The target was a DUF1801 domain-containing protein from Bacteroidota.

Target sequence: MATSKFKTVAEYFAKQPEDTQKTLLALKKIILKTAPNAEELINYDIPAYALVKGGKRDKQIMIAGYKKFAGFYVGTGILQNFAKELSEYVVGKASVQFPNNQPLPEKLIIEIIQFKKKQIS

Starting binder: QSEKEQLKQILESPDAKSMFAIFYALDMAPDEGDDEGVDKRYEKAKEAVKDMSESEFEEYVEELLNQ

The two are predicted to dock like this:
Amino acid sequence: MATSKFKTVAEYFAKQPEDTQKTLLALKKIILKTAPNAEELINYDIPAYALVKGGKRDKQIMIAGYKKFAGFYVGTGILQNFAKELSEYVVGKASVQFPNNQPLPEKLIIEIIQFKKKQIS
Amino acid sequence: QSEKEQLKQILESPDAKSMFAIFYALDMAPDEGDDEGVDKRYEKAKEAVKDMSESEFEEYVEELLNQ
Repeated sequence: MATSKFKTVAEYFAKQPEDTQKTLLALKKIILKTAPNAEELINYDIPAYALVKGGKRDKQIMIAGYKKFAGFYVGTGILQNFAKELSEYVVGKASVQFPNNQPLPEKLIIEIIQFKKKQIS
Repeated sequence: QSEKEQLKQILESPDAKSMFAIFYALDMAPDEGDDEGVDKRYEKAKEAVKDMSESEFEEYVEELLNQ
């Protein structure tokens, strides 16, 4: 059964390691700055931001907490367009990980979100 | 490659099994030739690892990396 472990993003954040909470909050701020109408929810037991009303997984950005990093999930087909800019980070097909206690690359994150928003339109 | 690096960080996570299921569903699945939806992969991964011991889980992940 797909009952979520957390009811809210705030509840999720509160359970994460303290340094990771800071990284997740910084990511959330950038996401909502770039997509101010995004719907905040829990999906796959992690915070998600639906870029269009009622958007499912493929129209969402998700973030996840690790011990030393936050994961930033944008889906496949996005991050490859930013390979040079992301060369310093741990990158998968659908996600990039941002270390705790370091400045986030805010401009790059905004560009990635804007690219995803255009893909959805 | 970066999948190996991501899996190493997942293994260090306090909620490693849950994070593995997310990574498996969202990052490891190829776009072509995969008949299972993301939702089904996520639930299958969660079920597969839920009862593994820590050492069984680490061995399982290492086997995936070496395929």

All structures and binding outcomes here were computed, not measured.

## Variant 1

The binder's third helix received Val38Asp and Tyr42Val. Val38 had rested against target Tyr44 and Arg57, while Tyr42 lay against target Tyr44 and hydrogen-bonded to its backbone and to Asp45. With these substitutions, predicted binding appeared diminished, so the starting design remained the incumbent. The variant could not be placed reliably, leaving its contacts unknown. Losing nonpolar cover for target Tyr44 was a plausible cause.

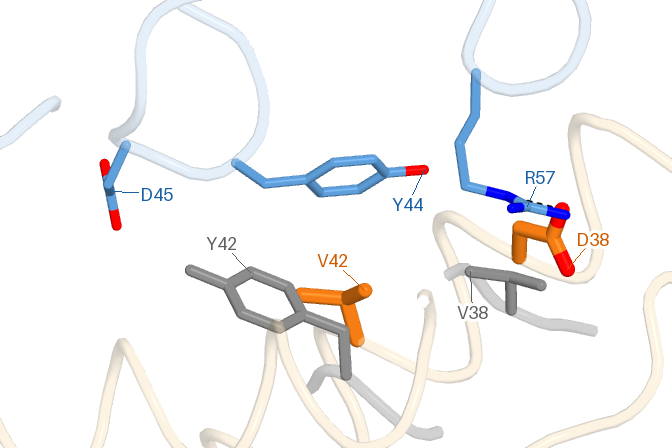
Val38Asp and Tyr42Val near target Tyr44, Asp45 and Arg57, with old side chains gray, new ones orange and target residues blue. These views use one predicted model apiece and draw its polar contacts as dashes; the description keeps to bonds found in a majority of the models.

## Variant 2

Glu12Leu came with the loop substitutions Pro30Tyr and Asp31Thr. Glu12 had grazed target Lys67, Pro30 had no stable partner, and Asp31 hydrogen-bonded to target Thr76. When these were introduced, the modelled complex was about as tight as the incumbent's, and they were dropped. Tyr30 reached target Arg57 and Thr76, but Thr31 lost its hold, so gain and loss may have cancelled.

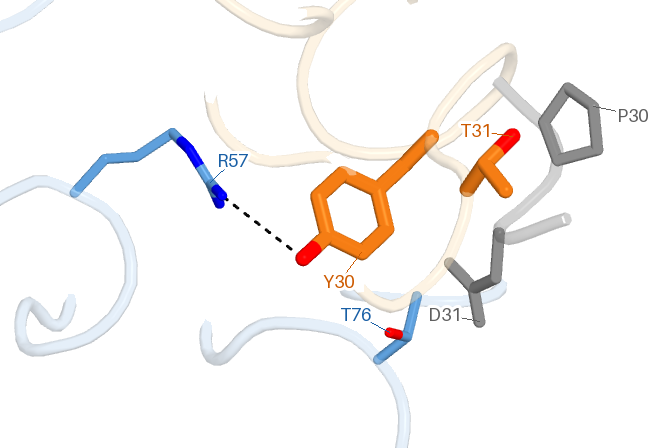
Pro30Tyr and Asp31Thr near target Arg57 and Thr76, with the old binder superimposed on the new pose.

## Variant 3

The first helix received Ser2Thr, Glu5Ile and Ile10Leu. Ser2 had hydrogen-bonded to the target's Val91 backbone, while Glu5 touched target Val90 and Ile10 target Tyr66. The target was predicted to be held about equally tightly, and the incumbent stayed. Ile5 kept Val90, but Thr2 and Leu10 largely disengaged. A new hydrogen bond from binder Gln9 to target Gln97 perhaps compensated.

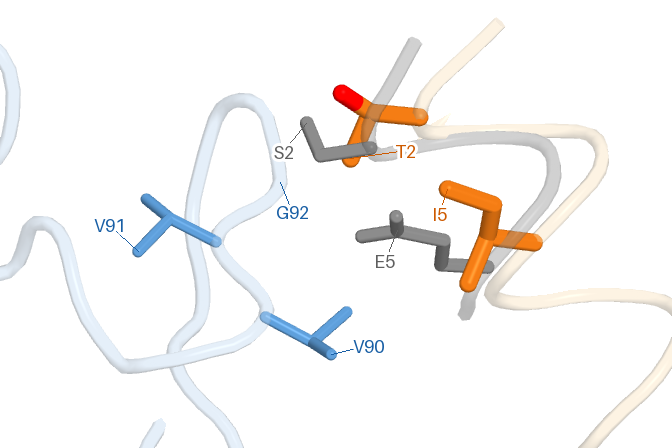
Ser2Thr and Glu5Ile beside target Val90, Val91 and Gly92.

## Variant 4

This variant combined Asp27Glu, Glu43Lys and Lys46Arg. Asp27, on the second helix, had hydrogen-bonded to the target backbone from Lys93 to Ser95 and to the Ser95 side chain. Glu43 was free, and Lys46 brushed target Asp45. Computed binding appeared essentially unaffected, and nothing was kept. Glu27 preserved the network, suggesting either carboxylate fitted, and a salt bridge from Arg46 to target Asp45 brought no evident benefit.

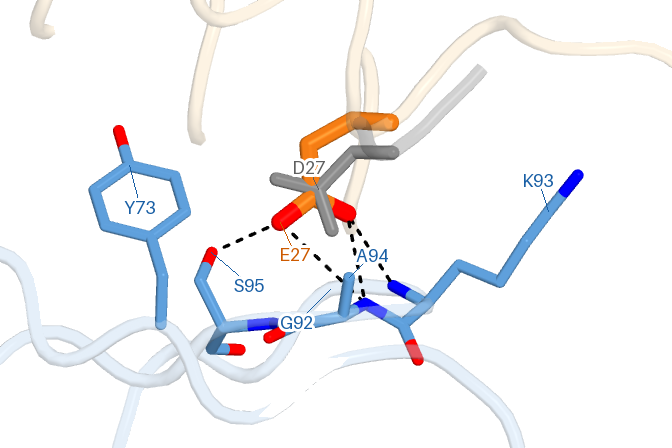
Asp27Glu beside target Gly92, Lys93, Ala94 and Ser95.

## Variant 5

Gln6Tyr was paired with Ala29Tyr. Gln6 had touched target Val90 and hydrogen-bonded to Gly92 and Ser95, while Ala29 skimmed target Lys93. The predicted complex was hardly different in strength, so the incumbent stood. Tyr6 kept a bond to Ser95 but leaned toward target Tyr66, Phe69 and Gln97, apparently trading one patch for another. Tyr29 found no lasting partner.

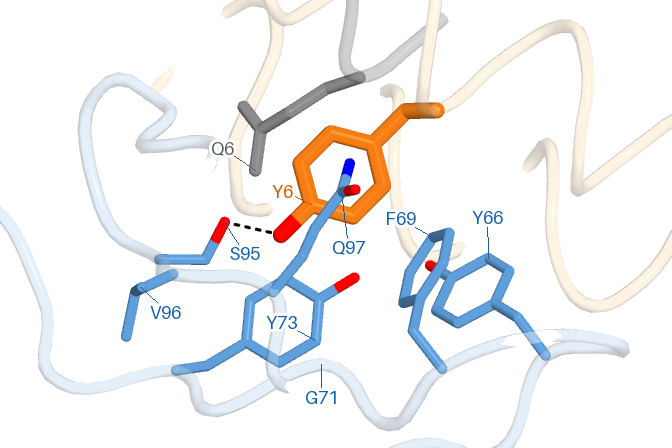
Gln6Tyr among target Tyr66, Phe69, Ser95 and Gln97.

## Variant 6

Glu5Gln accompanied Asp27Glu, changing the binder residues that met target Val90 and the Lys93 to Ser95 stretch, respectively. The target was expected to be held about as tightly as before, and neither was adopted. Gln5 only brushed Val90, while Glu27 again maintained the hydrogen bonds, probably because it offered the same acceptor group.

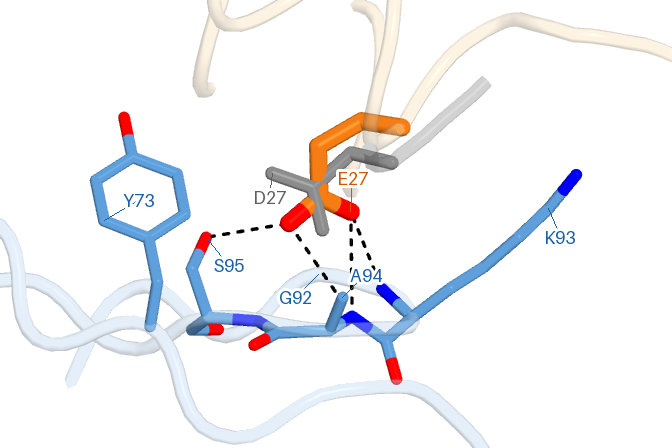
Asp27Glu alongside the target stretch from Gly92 to Ser95.

## Variant 7

Asp27Glu was combined with Gln9Asn and Leu11Lys. Asp27 had gripped target Lys93 to Ser95, Gln9 lay against target Phe69, and Leu11 had no regular contact. In their presence, predicted binding appeared about unchanged, leaving the incumbent in place. Glu27 behaved as before and Lys11 stayed clear. Asn9 retained Phe69 and added a hydrogen bond to target Gln97, seemingly too little to matter here.

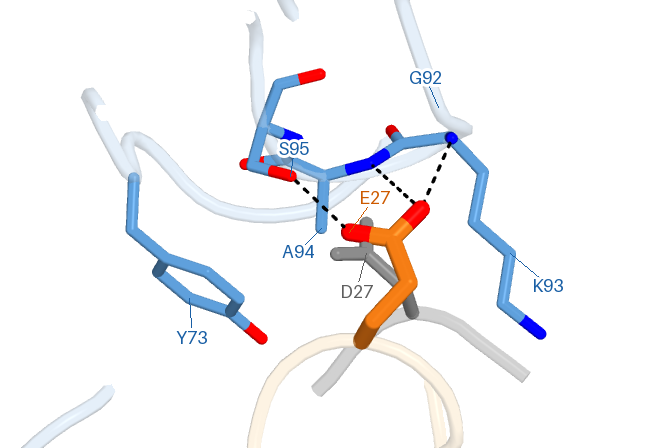
Asp27Glu near target Tyr73 and Gly92 to Ser95.

## Variant 8

Gln9Asn, at the contact with target Phe69, was paired with Asp35Asn, at a third-helix position lacking a stable partner. When both were introduced, the modelled complex was tighter, and this became the incumbent. Asn9 again bonded to target Gln97, while Asn35 hydrogen-bonded to target Arg57 and Asp58. Since Gln9Asn had also appeared in a neutral variant, Asp35Asn was the likelier contributor. An amide can donate hydrogen bonds to Asp58, which a carboxylate would tend to repel.

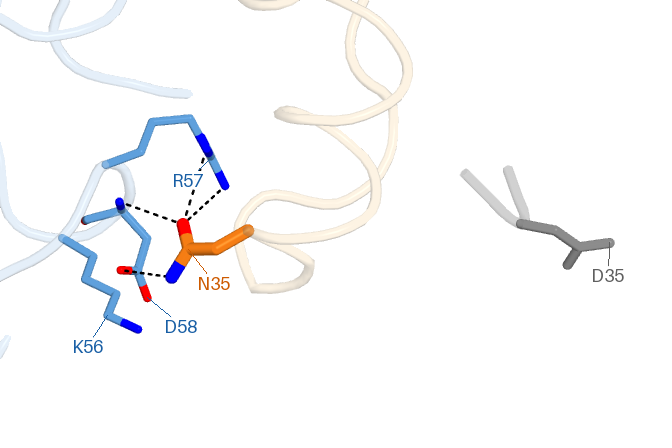
Asp35Asn near target Lys56, Arg57 and Asp58, with the old binder superimposed on the new pose.

## Variant 9

Next came Gln6Met and Met19Leu. Gln6 had been hydrogen-bonding to target Gly92, Ser95 and Gln97, and Met19 sat against target Tyr66. The target was predicted to be held more tightly, and both were carried forward. Met6 nestled among target Val90, Gly92, Ser95 and Gln97, while Leu19 kept Tyr66. A flexible nonpolar chain may have filled that site better than glutamine, although neither substitution was tested alone.

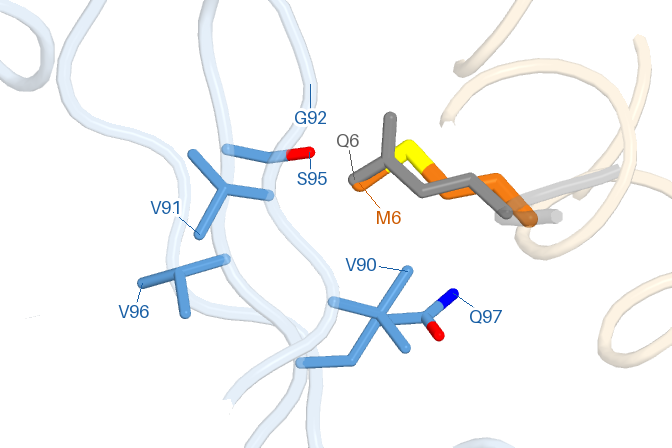
Gln6Met among target Val90, Gly92, Ser95 and Gln97.

## Variant 10

Pro14Val was tried with Asp39Met. Pro14, in the first loop, had touched target Pro17 and Lys67, and Asp39 hydrogen-bonded to target Tyr44. With these present, computed binding appeared diminished, and both were discarded. Val14 lost contact, while Met39 still lay against Tyr44 but bonded only through its backbone. Losing the proline's rigidity or the carboxylate's hydrogen bond could have been responsible.

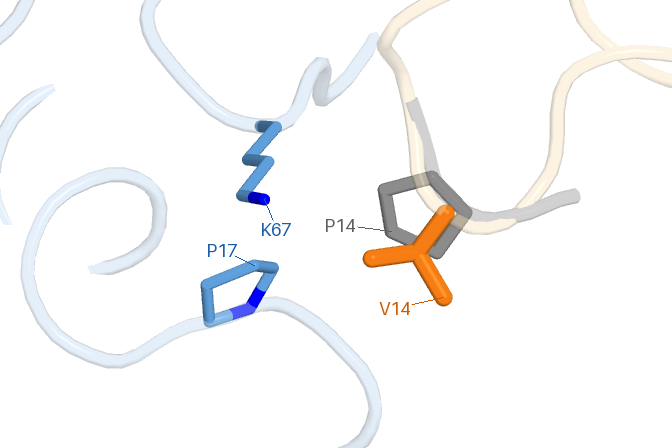
Pro14Val near target Pro17 and Lys67.

## Variant 11

This variant carried Ser2Asn, Glu5Leu and Glu59Ser. Ser2 had bonded to the target's Val91 backbone, Glu5 touched target Val90, and Glu59, on the fourth helix, had no steady partner. The predicted complex was tighter, making this the incumbent. Asn2 kept the bond and joined Leu5 against Val90, while Ser59 remained uninvolved. Better cover of that valine may have helped, but these small changes did not clearly explain the gain.

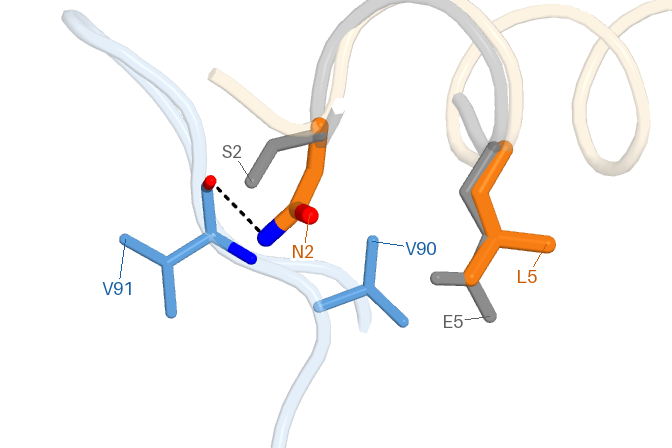
Ser2Asn and Glu5Leu beside target Val90 and Val91.

## Variant 12

Pro30Glu and Asp34Glu altered the loop between the binder's second and third helices, where Pro30 had grazed target Lys93 and Asp34 target Arg57. The target was expected to be held more weakly, so the incumbent stayed. Both glutamates remained marginal, forming no salt bridge despite the nearby positive charges. The contacts did not explain the loss.

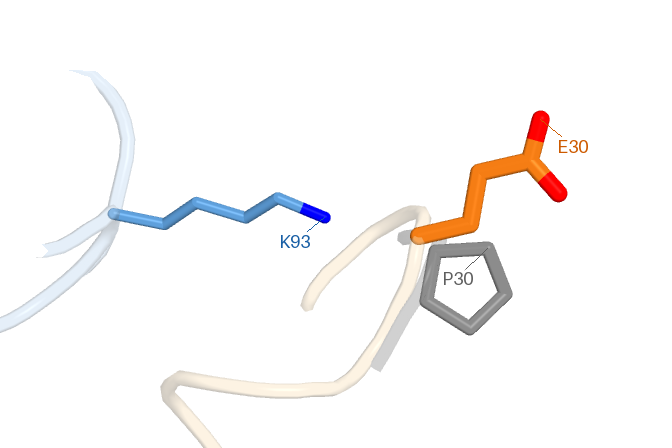
Pro30Glu near target Lys93.

## Variant 13

Asn9Asp, Leu26Phe, Glu32Phe and Glu43Ser were made together. Asn9 had bonded to target Gln97, and Leu26 rested on target Arg57 and Tyr73. Glu32 had by then formed a salt bridge with target Arg57 and hydrogen bonds with Thr76, while Glu43 was free. Predicted binding appeared greatly diminished, and the set was rejected. Asp9 lost Gln97, Phe32 disengaged, and Phe26 left Tyr73 for target Tyr44 and Met62. The lost polar links probably mattered, though blame could not be apportioned.

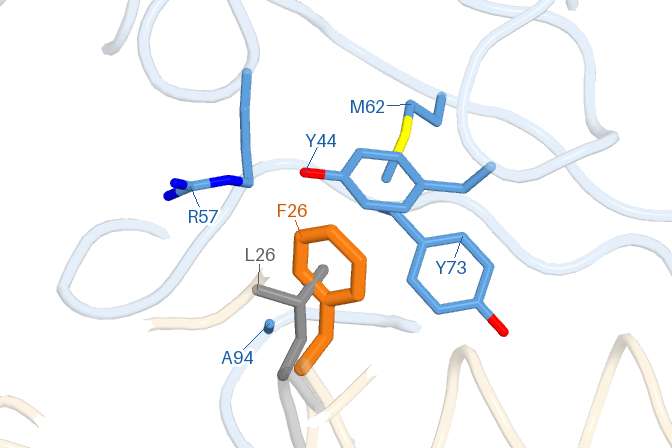
Leu26Phe among target Tyr44, Arg57, Met62, Tyr73 and Ala94.

## Variant 14

Asp15Ser and Glu32Gln neutralized binder residues that had formed salt bridges with target Lys5 and Arg57, respectively. When they were introduced, the modelled complex was weaker, and neither was retained. Ser15 lost contact. Gln32 still hydrogen-bonded to Arg57 but no longer to target Thr76, suggesting that similar shape could not replace charge.

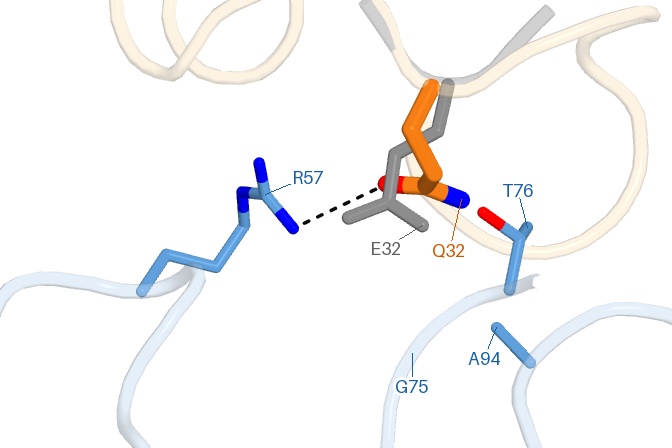
Glu32Gln near target Arg57 and Thr76.

## Variant 15

The third helix received Asn35Ser and Asp39Thr. Asn35 had hydrogen-bonded to target Arg57 and Asp58, and Asp39 to target Tyr44. The target was predicted to be held far more weakly, so the incumbent stood. Thr39 kept a bond to Tyr44, whereas Ser35 made only glancing contacts. Serine was probably too short to do the asparagine's job.

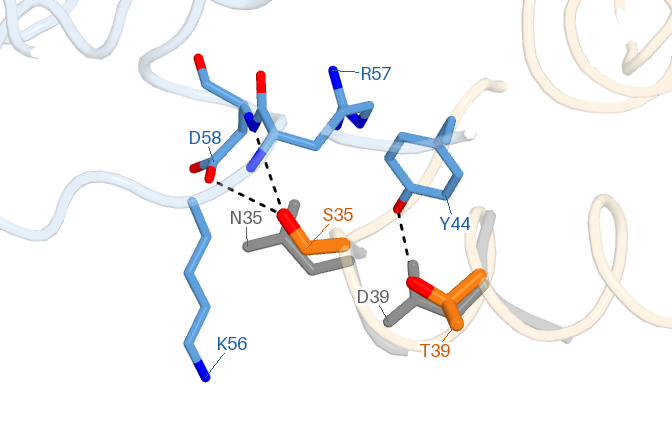
Asn35Ser and Asp39Thr near target Tyr44, Arg57 and Asp58.

## Variant 16

Leu19Val was paired with Glu32His. Leu19 had leaned on target Tyr66, and Glu32 engaged target Arg57 and Thr76. In their presence, computed binding appeared diminished, and both were dropped. Val19 kept Tyr66 and added target Ala64, but His32 lost both partners. As with phenylalanine and glutamine at this position, the missing carboxylate was the likelier problem.

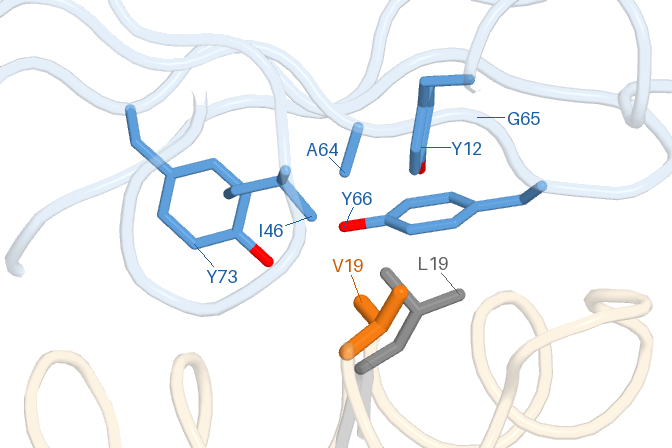
Leu19Val near target Ala64, Gly65 and Tyr66.

## Variant 17

This variant combined Leu5Gln, Leu26Met, Gly33Asp and Asp34Ser. Leu5 had touched target Val90, Leu26 met target Arg57 and Tyr73, and Gly33 and Asp34 only skimmed Arg57. With these introduced, the predicted complex was tighter, and it became the incumbent. Gln5 kept Val90, Ser34 stayed peripheral, and Met26 extended to target Met62 and Ala94. Asp33 took over the Arg57 salt bridge from binder Glu32 and hydrogen-bonded to target Thr76, while binder Asp31 paired with target Lys93. Fuller packing and a better-placed carboxylate could both have contributed.

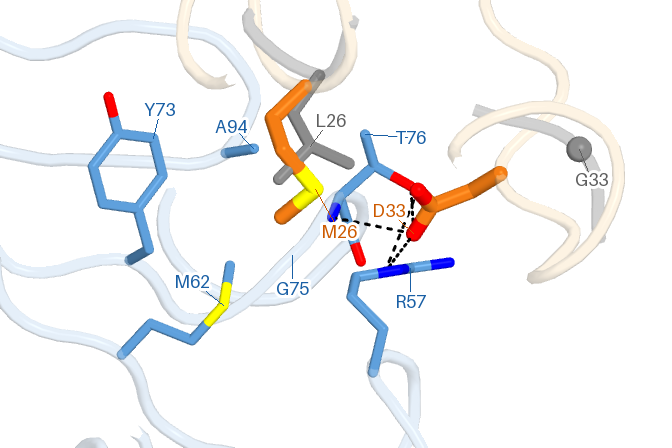
Leu26Met and Gly33Asp among target Arg57, Met62, Tyr73, Thr76 and Ala94.

## The overall best design

Variant 17 was best, with a confidently modelled interface and predicted binding far better than the start. It carried Ser2Asn, Glu5Gln, Gln6Met, Gln9Asn, Met19Leu, Leu26Met, Gly33Asp, Asp34Ser, Asp35Asn and Glu59Ser.

Final binder: QNEKQMLKNILESPDAKSLFAIFYAMDMAPDEDSNEGVDKRYEKAKEAVKDMSESEFESYVEELLNQ

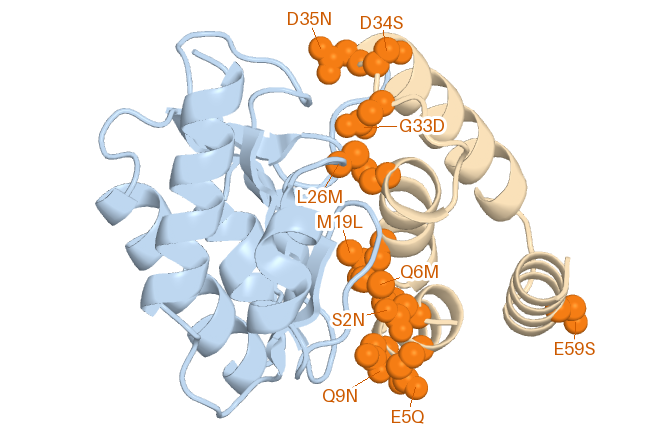
The final complex, with the target pale blue, the binder pale orange and side chains differing from the start as orange spheres.

The predictions favored a binder carboxylate for target Arg57 and Thr76, supplied by Glu32 or Asp33, and an amide at binder position 35 for target Asp58. At position 27, aspartate and glutamate served the target's Lys93 to Ser95 backbone about equally. They also favored flexible nonpolar side chains: Met6 between target Val90 and Gln97, Leu19 against target Tyr66, and Met26 against target Met62 and Tyr73. Binder Val38, Asp39 and Tyr42 looked worth preserving around target Tyr44, Asp45 and Arg57, while position 5 tolerated polar and nonpolar residues.

The changes to avoid, according to the predictions, were removing the acid facing target Arg57 without a replacement, shortening binder Asn35, and stripping the cover from target Tyr44. New aromatic rings at binder positions 6, 26, 29, 30 and 32 never accompanied a gain. Because substitutions always came in groups, these single-position preferences remained inferences.